Scientist: The target is a pyridoxamine 5'-phosphate oxidase N-terminal domain-containing protein from Betaproteobacteria, and the binder is a nanobody, numbered sequentially.

Target: MDATQNLTLRRLLRSRAVAALGTVEKGEPFVSMVPYILHGAGADFLIHVSGLSAHTRQMLAQPRVSIMVSAAEDAVGDDGAAIQAQALPRVTVQGNATRIDPASRAYAAGKAAYLERFPSAQQMFELPGFSLFAISPRSARFIAGFGKAHSLSQETWAQAVGPA

Starting nanobody: QVQLVESGGGLVQAGGSLRLSCAASGSVSIIDDMGWYRQAPGKERELVAAIDVADGVTYYADSVKGRFTISRDNAKNTVYLQMNSLKPEDTAVYYCAALDELRNIPYWGQGTQVTVSS

A model of the two together, with the target as the first chain:
């Protein structure tokens, strides 16, 4: 991917607050919506979820997951014209979900970063029964627009999306 | 507003059994999931078992699989935790929990002590 396409992907990911999370239970797919941030050198997705949610139980049982971020349906191009639905920028990431140990330094750092993006979530971190998960990308498929598809490895994802 | 009341805790010898109950009242139609957490002294509260209210799909922590069974009586808005082959490491306060997933609001009971003597 070139510098313009990297910028488009970064803008997409930073402009959205929620992602579609795909989880699996005994071969059955499930899709849910989660708030997220990107964090760390690998540009992991961090999500803060209740232990009772279906996706949390499913991630604990089977960690292979998918996460998708898309532009808003009312997004407009540089000329102010509406973008056709099939041309909306979006990215699908295959990854592994791991619960972050609350006693770890990684948890403290992830919590601080999450609260910088979502300050109102402070109360949820004070409640028992919630967990912080990292979804570590293995590969991604980025659609920058019509006819503009890119496959990313873990390494190229980190270079494109991770810290400058 | 949802209220949860646990019962059935107590003292039992290793290898014994207990059955916990959790009755939900109030706005129970908003509850999507119910389950049991436990907290031993000096440890974090951990999920033990959960059940989806609508389809009855269950989850168990690895440490209790094969020994504990979660079930629900929809007519009574009550979940149960059948605990068999109890071990001293199962000693904890057991908390019933419910989740309104739409609003991301958890509800908790006050807890019931389970003590397993060796």
């Amino acid at each position: 991917m070139d510098a313009t396409q990297n910028l488009t992907l970064r803008r997409l990911l930073r402009s959205r607050a929620v992602a579609a999370l795909g989880t699996v239970e005994k071969g059955e797919p499930f899709v849910s919506m989660v708030p997220y941030i990107l964090h760390g050198a690998g540009a992991d997705f961090l999500i803060h979820v209740s232990g009772l949610s279906a996706h949390t139980r499913q991630m604990l049982a089977q960690p292979r997951v998918s996460i998708m971020v898309s532009a808003a349906e009312d997004a407009v191009g540089d000329d102010g014209a509406a973008i056709q639905a099939q041309a909306l920028p979006r990215v699908t990431v295959q990854g592994n979900a791991t619960r972050i140990d609350p006693a770890s330094r990684a948890y403290a750092a992830g919590k601080a970063a999450y609260l910088e993006r979502f300050p109102s979530a402070q109360q949820m971190f004070e409640l028992p029964g919630f967990s912080l998960f990292a979804i570590s990308p293995r590969s991604a498929r980025f659609i920058a627009g019509f006819g503009k598809a890119h496959s990313l490895s873990q390494e190229t994802w980190a270079q494109a999306v991770g810290p400058a | 507003q949802v209220q949860l009341v646990e019962s059935g805790g107590g003292l039992v010898q290793a290898g014994g059994s207990l059955r916990l109950s959790c009755a939900a009242s109030g706005s129970v139609s908003i509850i999507d999931d119910m389950g049991w957490y436990r907290q031993a002294p000096g440890k974090e509260r951990e999920l033990v078992a959960a059940i989806d209210v609508a389809d009855g799909v269950t989850y168990y922590a690895d440490s209790v699989k094969g020994r504990f069974t979660i079930s629900r009586d929809n007519a009574k808005n009550t979940v149960y935790l059948q605990m068999n082959s109890l071990k001293p490491e199962d000693t904890a306060v057991y908390y019933c929990a419910a989740l309104d997933e739409l609003r991301n609001i958890p509800y908790w009971g006050q807890g019931t002590q389970v003590t397993v003597s060796s």

Where do they meet?

Colleague: Mainly along the target's Ser50 to Arg57 stretch and its Leu127 to Phe130 segment, using both CDR loops and framework. All structures and outcomes here are computed predictions, not laboratory measurements.

Scientist: What does E101F do in CDR3?

Colleague: The binder's Glu101 rests against the target's Ser53 and hydrogen-bonds to it. The mutant scores far below the starting design and has no reliable placement. Phenylalanine cannot make that bond, which may contribute.

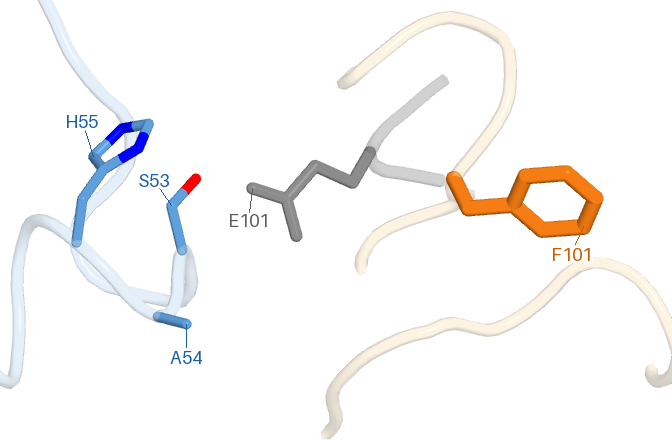
E101F overlaid on the earlier pose near target Ser53, Ala54 and His55, with the old side chain gray, the new orange and the target blue. Each close-up shows one of several predicted models, with close polar atoms joined by dashes; the description keeps to bonds found in a majority of the models.

Scientist: And D52W in CDR2?

Colleague: Our Asp52 only grazes the target's Arg57. The mutation is expected to hurt. Tryptophan reaches the target's Phe30, but that may not repay losing a negative charge near arginine.

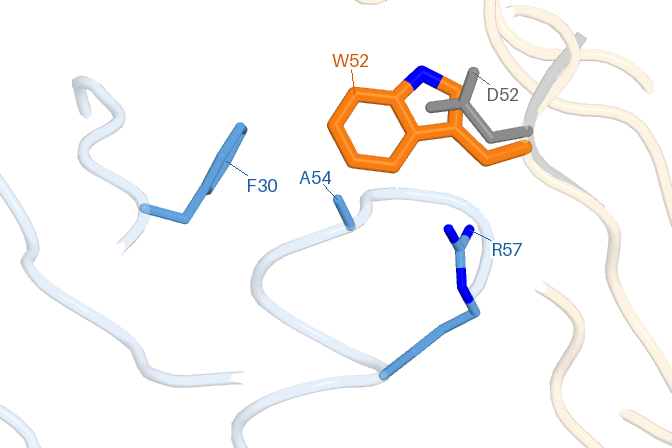
D52W with target Phe30, Ala54 and Arg57.

Scientist: What about V57M, in the same loop?

Colleague: The binder's Val57 brushes the target's Glu25 and Arg57. This mutant scores about level, so the template, our best design so far, stays. Methionine lies against Glu25, but a greasy chain probably gains little beside a carboxylate.

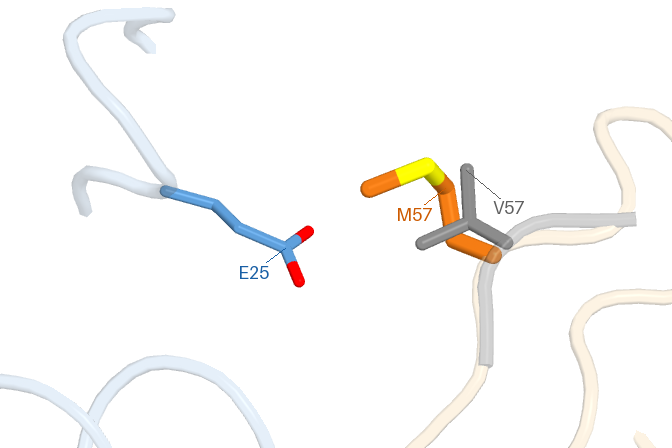
V57M with target Glu25.

Scientist: Suppose V53T and P106D come together?

Colleague: Our Val53 in CDR2 has no lasting contact, while Pro106 in CDR3 sits against the target's Leu127 and Phe130. The pair scores above the template and replaces it.

Thr53 stays off the target. Asp106 keeps the Phe130 contact and hydrogen-bonds to the backbone of Gly129, which proline cannot do. Our Arg103 takes over from Glu101 in bonding to target Ser53, while our Asp33 loses its salt bridge to Arg57 and our Tyr37 its bond to Gly129. Asp106 may help, but neither mutation is isolated.

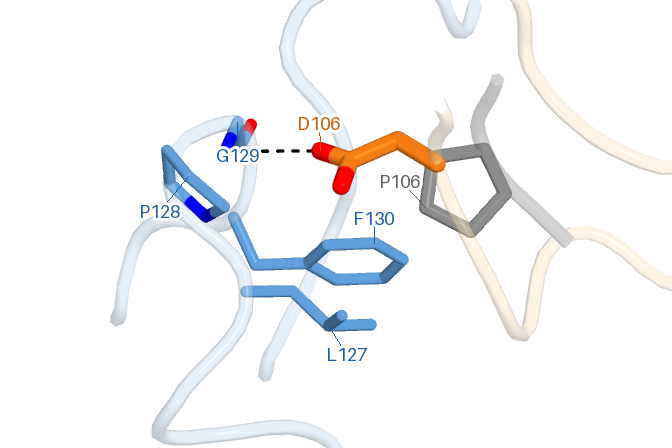
P106D with target Leu127, Pro128, Gly129 and Phe130.

Scientist: How do Y59D and D106V fare?

Colleague: Our Tyr59 in CDR2 leans on the target's Arg57, and Asp106 has those Gly129 and Phe130 contacts. Together the mutations are expected to hurt badly, and the binder's position becomes uncertain. Losing either the ring against arginine or the hydrogen bond could be responsible.

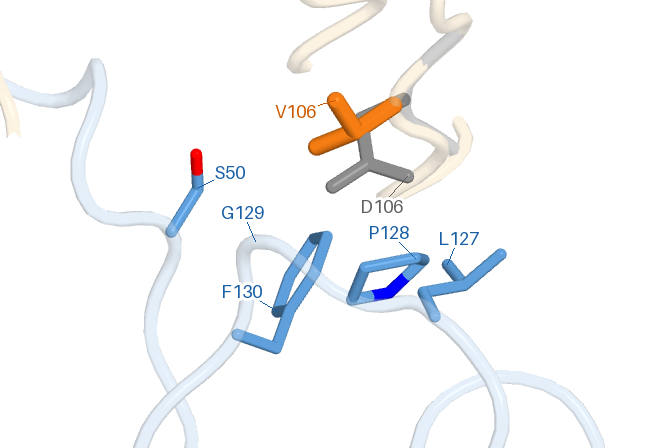
D106V overlaid on the earlier pose, with target Ser50 and Leu127 to Phe130.

Scientist: And A97M with N104A?

Colleague: In CDR3, Ala97 just reaches the target's Leu52, and Asn104 skims its Met124, Leu127 and Phe130. The mutant scores far below the template, with no trustworthy binding arrangement. Methionine may crowd the interface, or alanine may remove a useful amide.

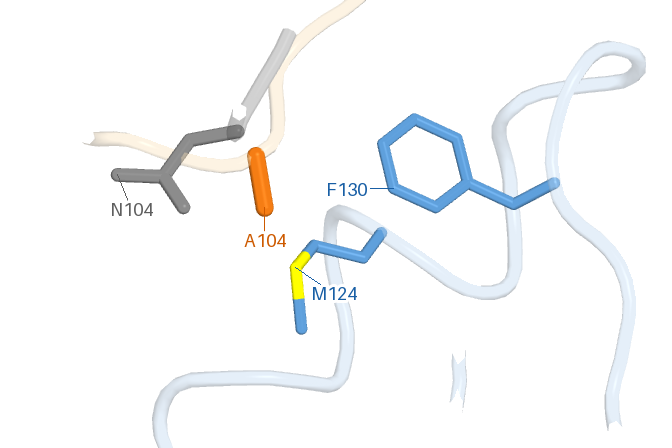
N104A with target Met124 and Phe130.

Scientist: What happens with V57D and L102P?

Colleague: Neither our Val57 nor Leu102 in CDR3 holds a steady contact in this template. The pair is expected to help and is carried forward.

The new residues also stay clear of the target. However, our Asn104 now hydrogen-bonds to the backbone of target His48 and nestles against Phe130, and our Ile105 meets Met124. The Arg103 to Ser53 and Asp106 to Gly129 bonds go, as does an unfavorable approach between our Glu44 and the target's Asp101. Proline may reshape CDR3, though its effect cannot be separated from that of Asp57.

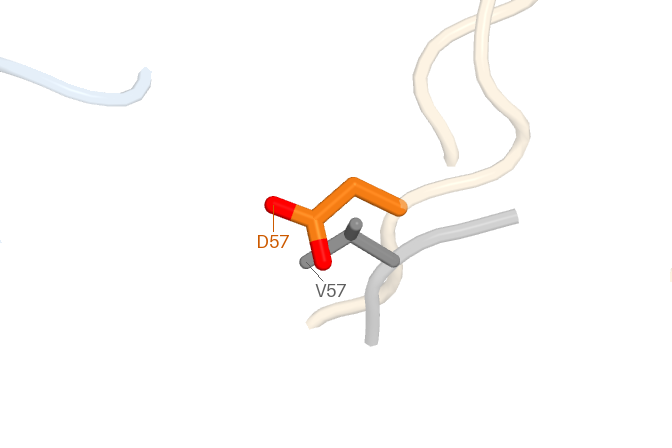
V57D, with no target residue close enough to draw.

Scientist: What about Y59F with N104I?

Colleague: Our Tyr59 still lies against target Arg57, and Asn104 has its His48 bond and Phe130 contact. This mutant scores well below the template. Phe59 preserves the Arg57 contact, and Ile104 touches the target's Pro35 and Phe130 but cannot make the bond. That loss is a plausible cause, although the tyrosine hydroxyl is gone too.

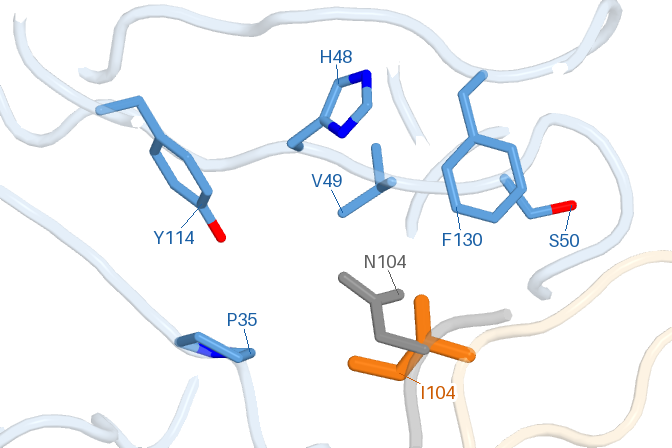
N104I with target Pro35, His48, Val49, Ser50, Tyr114 and Phe130.

Scientist: And I105K, next along CDR3?

Colleague: Our Ile105 rests on the target's Met124. The mutant scores above the template and takes its place. Lysine keeps that contact, perhaps laying its hydrocarbon stem on methionine while its charged tip stays in water. No new salt bridge appears to explain the gain.

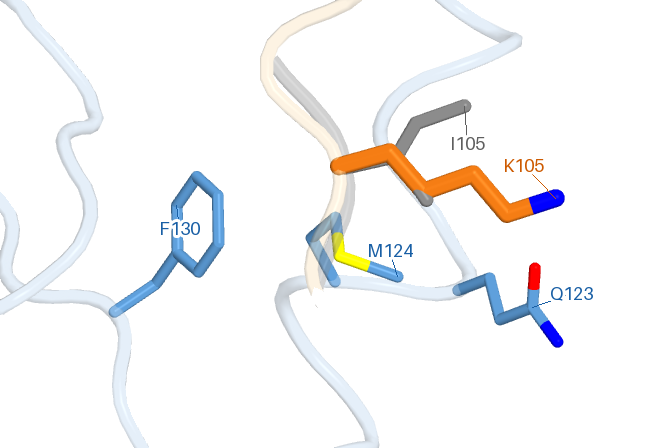
I105K with target Gln123, Met124 and Phe130.

Scientist: How about D100Y plus E101F?

Colleague: Our Asp100 has no stable target contact, and Glu101 now only brushes the target's Ser53 and His55. The pair is expected to hurt considerably. Phe101 finds the target's Met33, Tyr100 finds no partner, and our Glu44 loses its salt bridge to target Arg99. Swapping two acids for bulky rings may shift the binder.

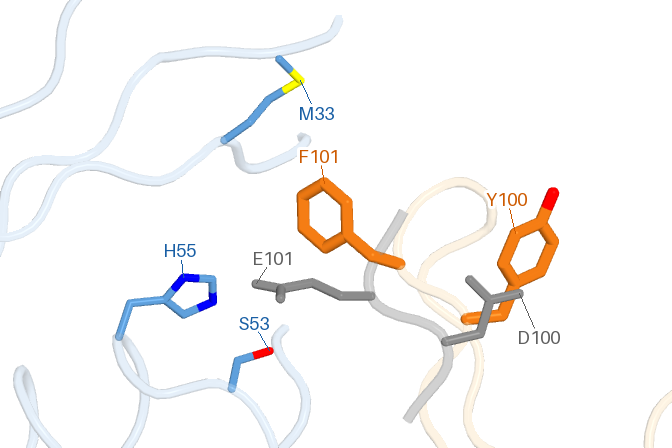
E101F and D100Y with target Met33, Ser53 and His55.

Scientist: What do G35N and L99K do?

Colleague: Our Gly35 in CDR1 grazes the target's Leu52, while Leu99 in CDR3 fits against Ser50, Leu52 and Ser53. The mutant scores far below the template and cannot be placed with confidence. Burying a charge where leucine sits could be costly, and asparagine may not fit glycine's space.

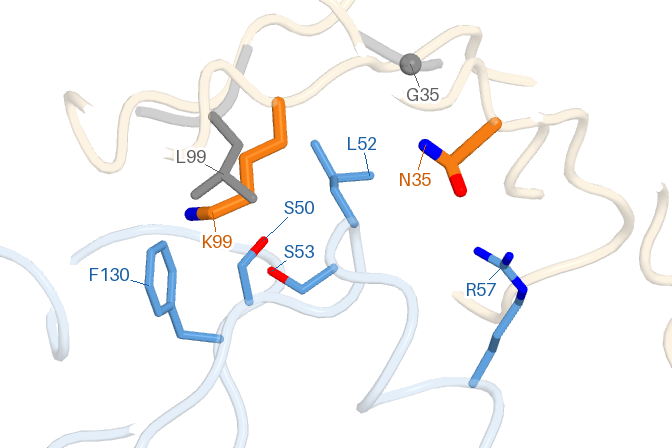
L99K and G35N with target Ser50, Leu52, Ser53, Arg57 and Phe130.

Scientist: And D100Y alone?

Colleague: Our Asp100 sits off the interface. Even so, the mutation is expected to hurt a great deal. Tyrosine makes no steady contact either, so contacts don't explain this, though aspartate may support the loop's shape. It also means Phe101 need not be to blame for the earlier pair's drop.

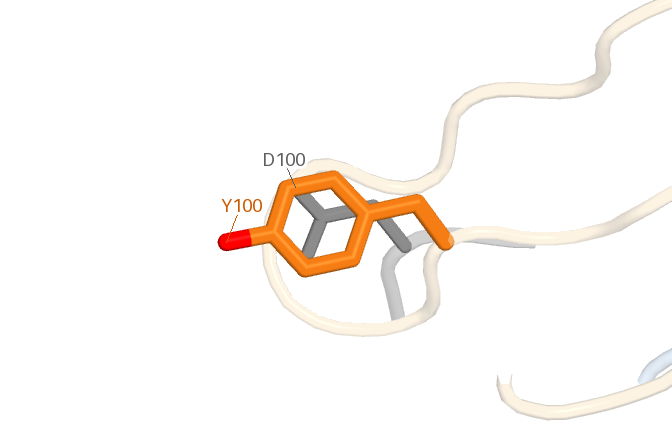
D100Y, with no target residue within drawing range.

Scientist: What if V28I accompanies D100Y?

Colleague: Neither our Val28 in CDR1 nor Asp100 engages the target consistently. This mutant scores below the template, though by less than D100Y alone. Both replacements remain out of contact, leaving the smaller penalty unexplained.

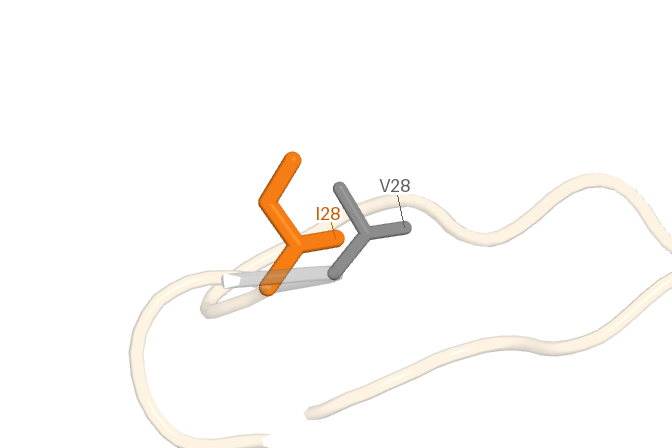
V28I, with no target residue near enough to show.

Scientist: What does N104D do?

Colleague: Our Asn104 bonds to the target's His48 backbone and touches Phe130. The mutant scores far below the template. Aspartate keeps the Phe130 contact but loses the bond. Since the two residues are nearly the same shape, the site probably wants the amide's hydrogen donor, or dislikes a charge there.

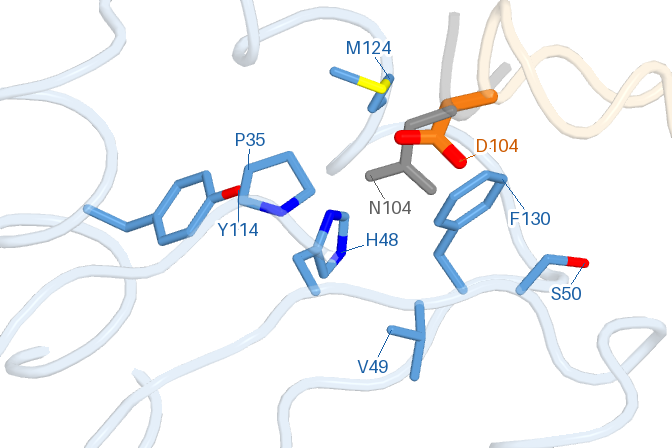
N104D with target Pro35, His48, Val49, Ser50, Tyr114, Met124 and Phe130.

Scientist: And N104P with K105I?

Colleague: Our Asn104 has the same partners, and Lys105 lies on the target's Met124. The combination is expected to hurt severely. Pro104 touches Phe130 without bonding to His48, and Ile105 only skims Met124 and Phe130. Elsewhere, our Asp33 meets target Leu52 and our Glu101 bonds to Ser53, but our Asp57 approaches the like-charged Glu25. The missing His48 bond may matter, although the mutant also undoes a favorable mutation.

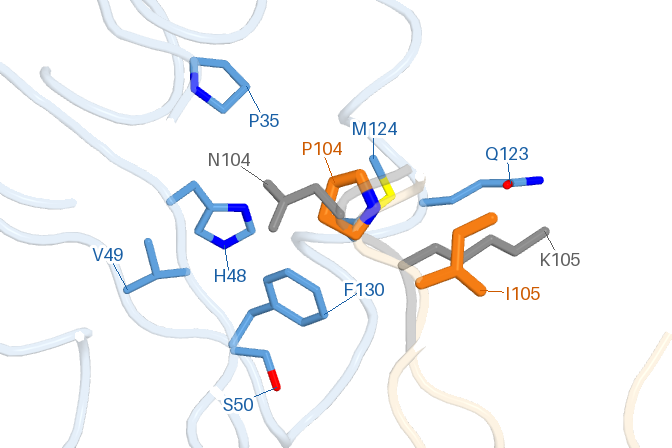
N104P and K105I with target Pro35, His48, Val49, Ser50, Gln123, Met124 and Phe130.

Scientist: Which design is best overall?

Colleague: The one carrying V53T, V57D, L102P, I105K and P106D. It scores far above the start, with a confidently predicted interface.

Final nanobody: QVQLVESGGGLVQAGGSLRLSCAASGSVSIIDDMGWYRQAPGKERELVAAIDTADGDTYYADSVKGRFTISRDNAKNTVYLQMNSLKPEDTAVYYCAALDEPRNKDYWGQGTQVTVSS

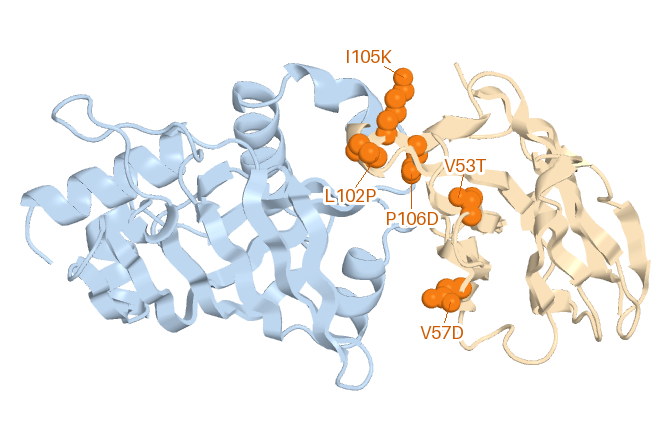
The final complex, with the target pale blue, the binder pale orange and side chains that differ from the start as orange spheres.

Scientist: So what does this target want?

Colleague: The predictions favor a CDR3 that combines packing with well-placed polar groups. That means a hydrophobic Leu99 against the target's Ser50, Leu52 and Ser53, a neutral amide at 104 bonding to the His48 backbone, and a long Lys105 on Met124. Asp106 touches Phe130 and, in this design, hydrogen-bonds to Ser50.

Around them, the binder's Tyr37, Arg45 and Trp108 together cover the target's Leu52, Pro128 and Gly129. Our Leu47 and Tyr59 meet Arg57, and our acidic Glu44 pairs with Arg99. Of these supporting residues, only Tyr59 is varied, and never alone.

The predictions argue against replacing the binder's Asn104, or putting large aromatics at its positions 52, 100 and 101. An extra hydrophobic contact is not enough by itself, and residues away from the target can still matter.